# Designing a minibinder against phage T7 protein 5.3

The surface this binder covered on protein 5.3 of Escherichia phage T7 was a patch of strands edged by loops. It combined small, nonpolar side chains with polar groups, exposed backbone and several positive charges.

Target sequence: MNERHLTGAASEMLVAYKFTKAGYTVYYPMLTQSKEDLVVCKDGKFSKVQVKTATTVQTNTGDAKQVRLGGCGRSEYKDGDFDILAVVVDEDVLIFTWDEVKGKTSMCVGKRNKGIKL

Starting minibinder, 74 residues: SRFEELLERELDLIIRRYKEKGPRGTDQELIDEFVDAVVYLAPNENAIDPDVFEEIMDMTDEEKLKIIKEKMNQ

In the starting model, the binder's second helix lay against target R68, its third covered target V57, A64 and C108, and its fourth met the target loop from G103 to T105. A script chose substitutions and applied them to the parent, meaning the best design so far. All structures were predicted, and every outcome came from comparing computed interfaces, with nothing measured.

1. The first design changed Q to S at position 28, I to M at 48 and T to W at 60. The predicted outcome was a large loss of affinity. Binder Q28 had hydrogen-bonded to target T105, while I48 had rested on target T59. Serine may have been too short to replace glutamine, but the binder could not be placed reliably, leaving the cause open.

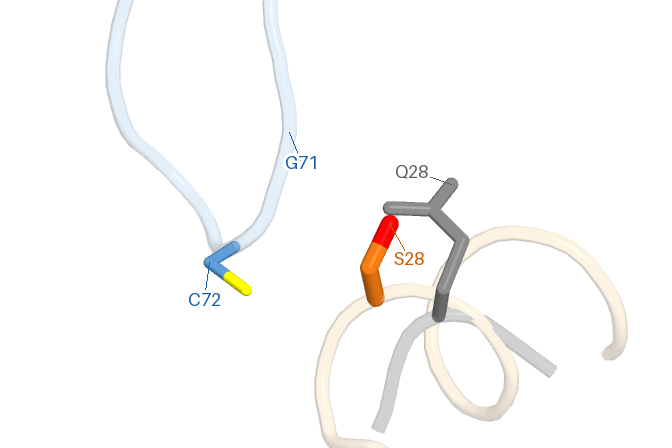
Q to S at position 28 near target G71 and C72, with the old binder laid onto the new pose, the old side chain gray, the new one orange and target residues blue. In every panel, a dashed line is a polar contact in that particular model; a bond that most other predictions lack is treated as absent in the text.

2. With P to Y at position 43, M to S at 57 and D to S at 58, predicted affinity came out far behind the parent's. Binder M57 had lain against target Q66 and C108, and D58 had hydrogen-bonded to target N113 and the C108 backbone. No dependable pose emerged, though two small serines plausibly sacrificed both packing and polar reach.

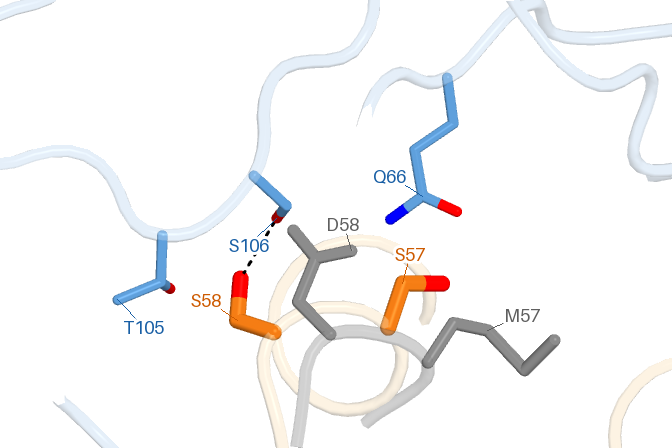
M to S at position 57 and D to S at 58, with target Q66, T105 and S106 and the old binder overlaid on the new pose.

3. Changing D to G at position 61 and K to Y at 64 pushed modelled binding sharply downward. Binder D61 had hydrogen-bonded to target G103 and T105, whereas K64 had only grazed target S106. Glycine has no side chain to hold that loop, a possible explanation that the uncertain new structure could not confirm.

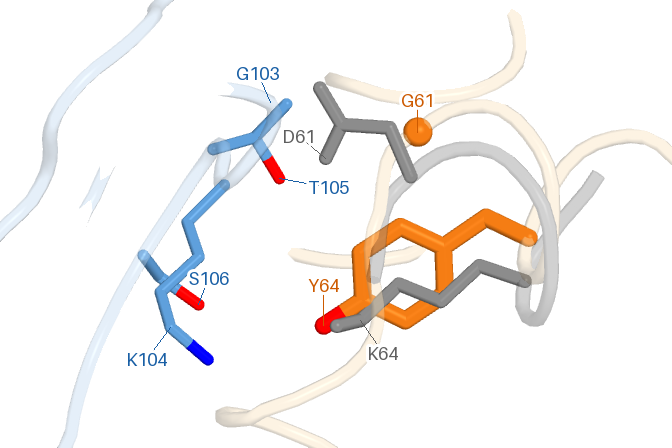
D to G at position 61 and K to Y at 64, beside target G103 through S106.

4. I to L at position 48, P to E at 50 and D to N at 61 likely made a better binder than the parent. Binder L48 kept the backbone hydrogen bond to target N60 but lost the packing against target T59. Binder E50 formed a salt bridge with target K111 and backbone hydrogen bonds with target T59 and T61. Neutral N61 retained aspartate's loop contacts and added a hydrogen bond to target E76. Better charge matching may have helped, and all three substitutions were carried forward.

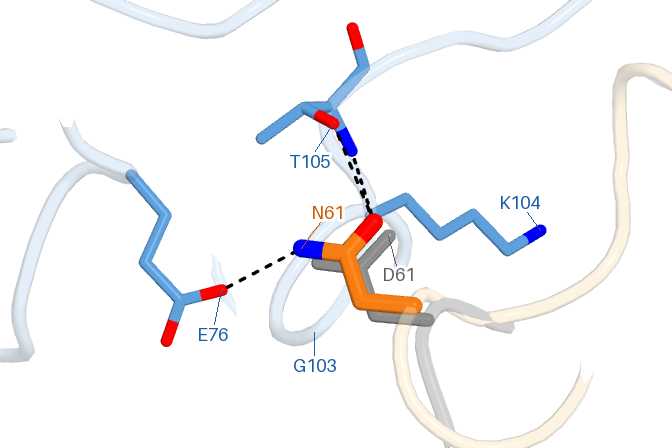
D to N at position 61, with target E76, G103, K104 and T105.

5. Under L to S at position 48, F to W at 53 and N to T at 61, predicted binding was severely impaired. Binder F53 had nestled among target V57, T59, A64 and C108. Tryptophan may have overfilled that space, or threonine may have fitted the target's T105 loop poorly. The new pose was too doubtful to tell.

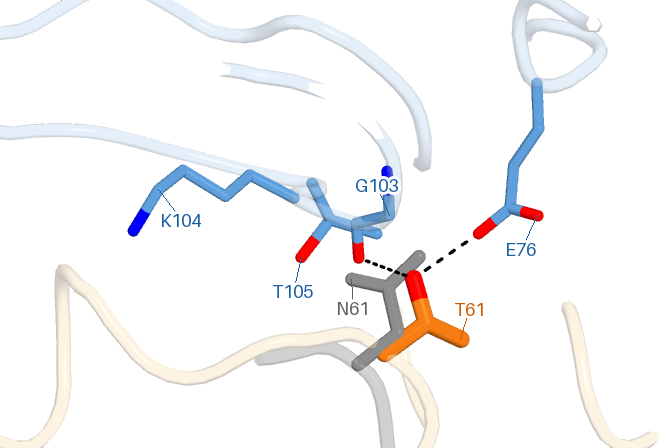
N to T at position 61, with target E76 and G103 through T105.

6. For E to Q at position 50, F to I at 53 and N to F at 61, the prediction was a large loss of affinity. The binder gave up the charge that paired with target K111, the ring covering target A64 and the amide bonded to target T105. Any of these could have mattered, and no convincing complex was found.

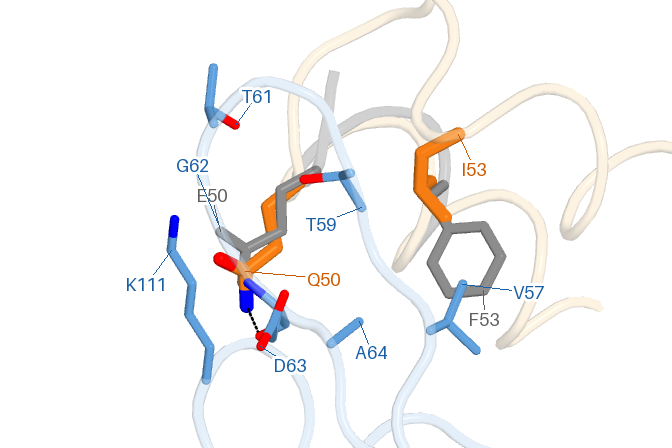
E to Q at position 50 and F to I at 53, with target residues including V57, T59, A64 and K111.

7. The design with V to D at position 35 and K to Q at 64 fell far behind the parent in computed affinity. Binder V35 had packed against target R68 and S106, which aspartate hardly reached, and Q64 lost lysine's hydrogen bond to target S106. Despite the nearby arginine, position 35 seemed to need nonpolar packing more than negative charge, although the two effects were not separated.

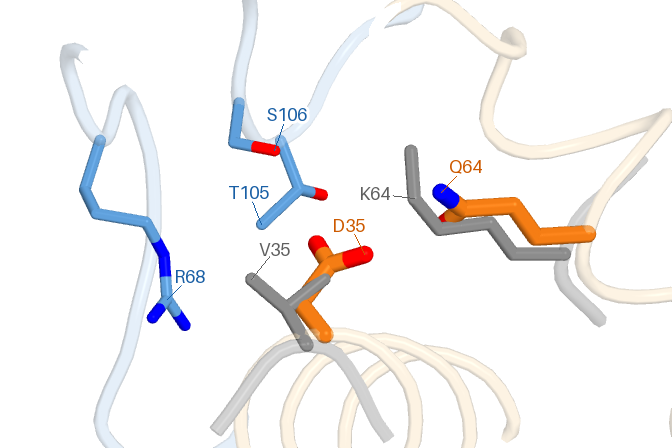
V to D at position 35 and K to Q at 64, near target R68, T105 and S106.

8. Reverting E to P at position 50 and N to D at 61 pushed predicted binding downward. Proline touched target T61 and G62 but offered no salt bridge to target K111, while aspartate put a negative charge near target E76. Since binder L48 remained, this suggested that the E50 and N61 pair had contributed to design 4's gain.

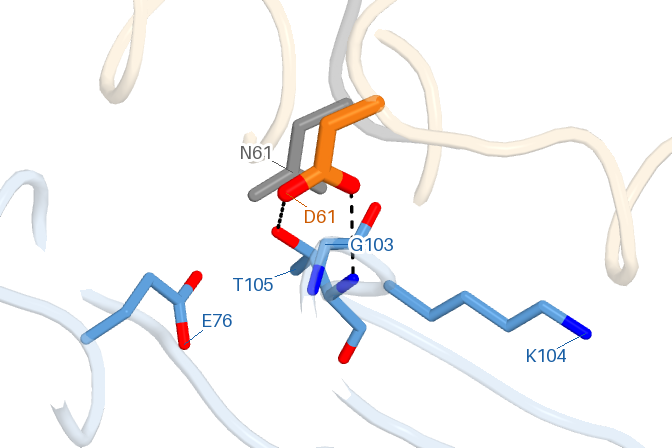
N to D at position 61, beside target E76 and G103 through T105.

9. V to W at position 35 and T to N at 60 likely produced a much poorer binder. Binder T60 had only skimmed the target, whereas V35 had sat directly against target R68 and S106. Crowding by tryptophan was therefore a reasonable suspect, though there was no trustworthy pose to check.

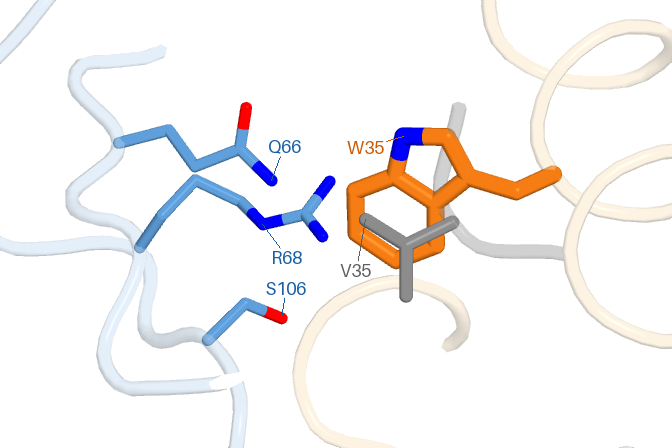
V to W at position 35, with target Q66, R68 and S106.

10. With N to T at position 46 and D to A at 58, modelled binding was badly impaired. Binder N46 had made little contact, but D58 had hydrogen-bonded to target K104, C108 and N113. The binder's placement became uncertain, perhaps because alanine cannot make side-chain hydrogen bonds.

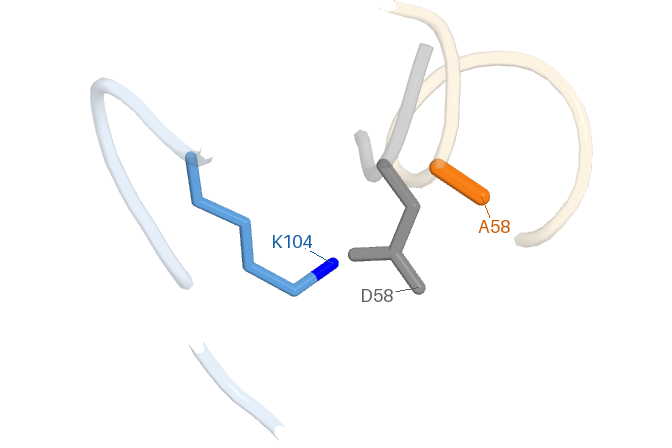
D to A at position 58 near target K104, with the old binder laid onto the new pose.

11. Q to I at position 28 and V to Y at 35 brought a large predicted loss of affinity. Binder I28 traded a hydrogen bond to target T105 for packing against target S75. Tyrosine kept valine's contacts and added a hydrogen bond to target Q66, but binder M57 lost its packing there. The large ring may have disturbed its neighbours, so an added bond need not mean a better interface.

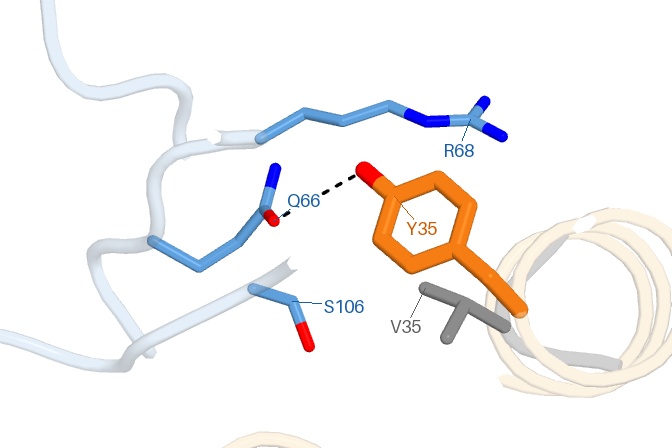
V to Y at position 35, with target Q66, R68 and S106.

12. With V to I at both positions 35 and 39, computed affinity came out ahead of the parent's. Binder I35 reached target T105 as well as R68 and S106, and I39 settled against target V57, which valine had only brushed. Binder D32 also exchanged a backbone hydrogen bond with target R68 for a salt bridge. One extra carbon at each site apparently filled space without crowding, and this design became the parent.

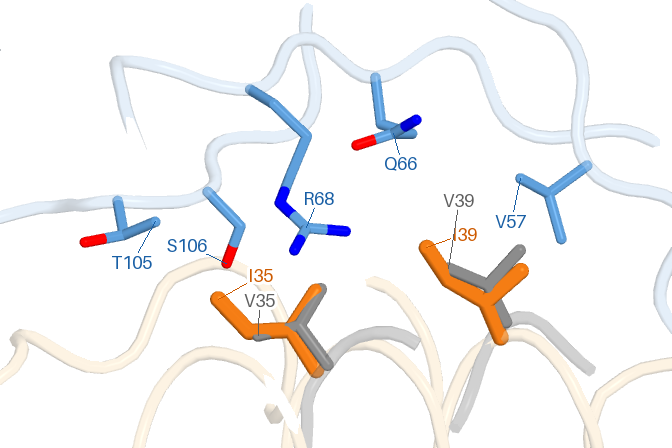
V to I at positions 35 and 39, with target V57, Q66, R68, T105 and S106.

13. P to R at position 43 and E to S at 55 moved predicted binding upward. Proline had leaned on target Q58, while the longer arginine lay along target V57 and hydrogen-bonded to the target's T56 backbone. Binder position 55 scarcely met target R112 before or after. The contacts pointed toward arginine without isolating it, and both substitutions were kept.

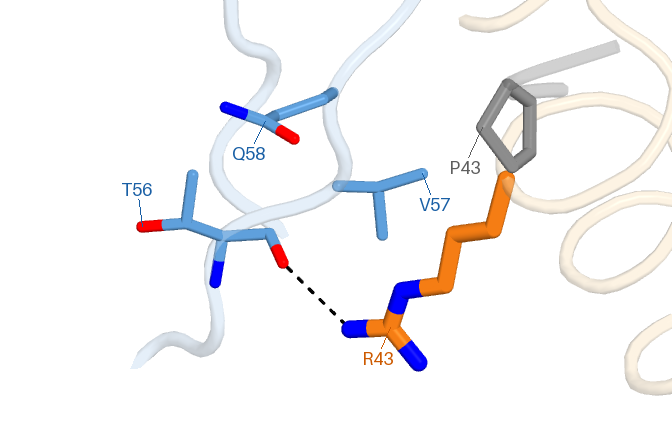
P to R at position 43, with target T56, V57 and Q58.

14. E to V at position 50 and N to D at 61 left the binder likely on par with the parent. Valine lost the salt bridge but kept the backbone hydrogen bonds and packed against target T59, G62 and A64. Aspartate again sat near target E76. Comparison with design 8 suggested that this like charge was tolerable, and that position 50 benefited from a backbone NH, which proline lacks. The parent was retained.

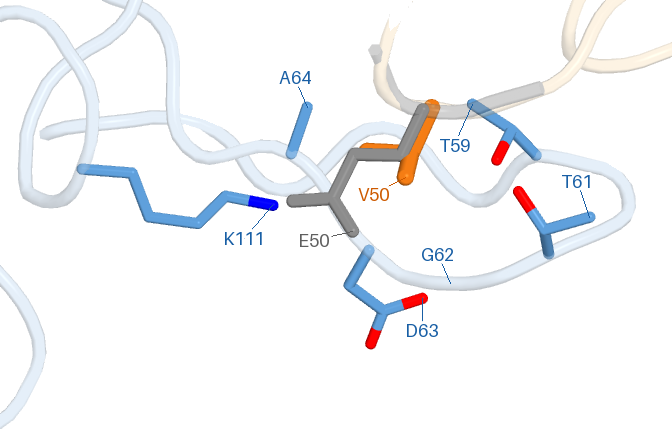
E to V at position 50, with target residues including T59, G62, A64 and K111.

15. Under D to Q at position 36 and D to S at 58, expected binding was greatly impaired. Binder D36 had formed a salt bridge with target R68, which neutral glutamine could not reproduce, and D58 had bonded to target K104, C108 and N113. As with both earlier designs that replaced D58, no reliable pose resulted, though other substitutions were always present.

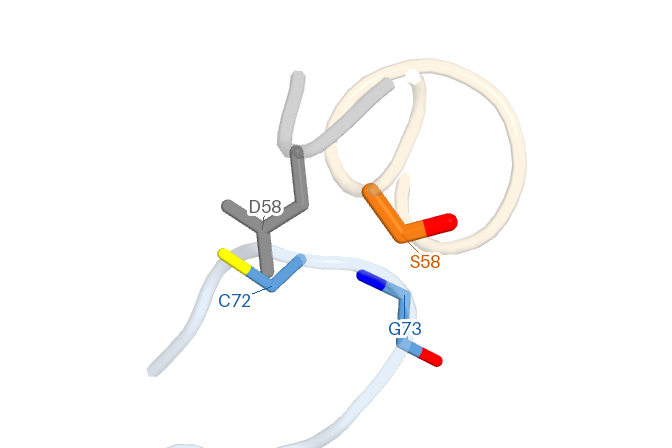
D to S at position 58, with target G73 and C72 drawn and the old binder overlaid on the new pose.

Design 13 was the best overall, predicted to bind far better than the start. It carried I35, I39, R43, L48, E50, S55 and N61.

Final sequence: SRFEELLERELDLIIRRYKEKGPRGTDQELIDEFIDAVIYLARNENALDEDVFESIMDMTNEEKLKIIKEKMNQ

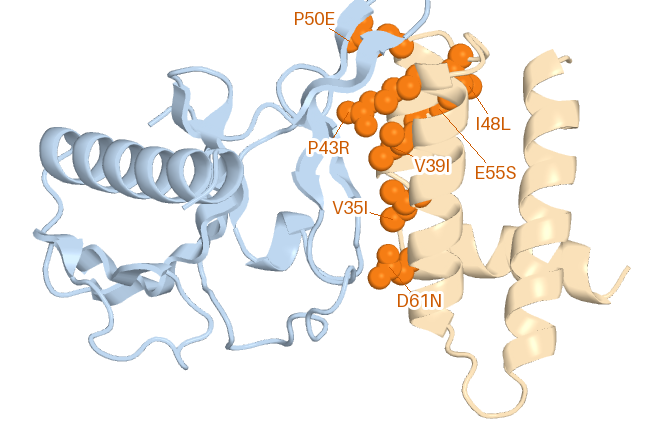
The whole final complex, with the target pale blue, the binder pale orange and side chains that differ from the start as orange spheres.

Against this target, the predictions favored closely fitted nonpolar side chains over the strands: binder I35 against target R68 and S106, I39 on target V57, and F53 and M57 over target C108. Around them, they favored polar anchors: acidic D32 and D36 facing target R68, D58 bonding to target C108 and N113, and asparagine or aspartate at binder position 61 for the target's T105 loop. The best design also reached the target's T56 backbone with R43, while either glutamate or valine at position 50 supplied backbone bonds to target T59 and T61.

Because substitutions came in groups, the warnings remain inferences. The predictions disfavored designs with aspartate or a large aromatic at binder position 35, replacements for F53 or D58, a return to proline at 50, or glycine, threonine or phenylalanine at 61.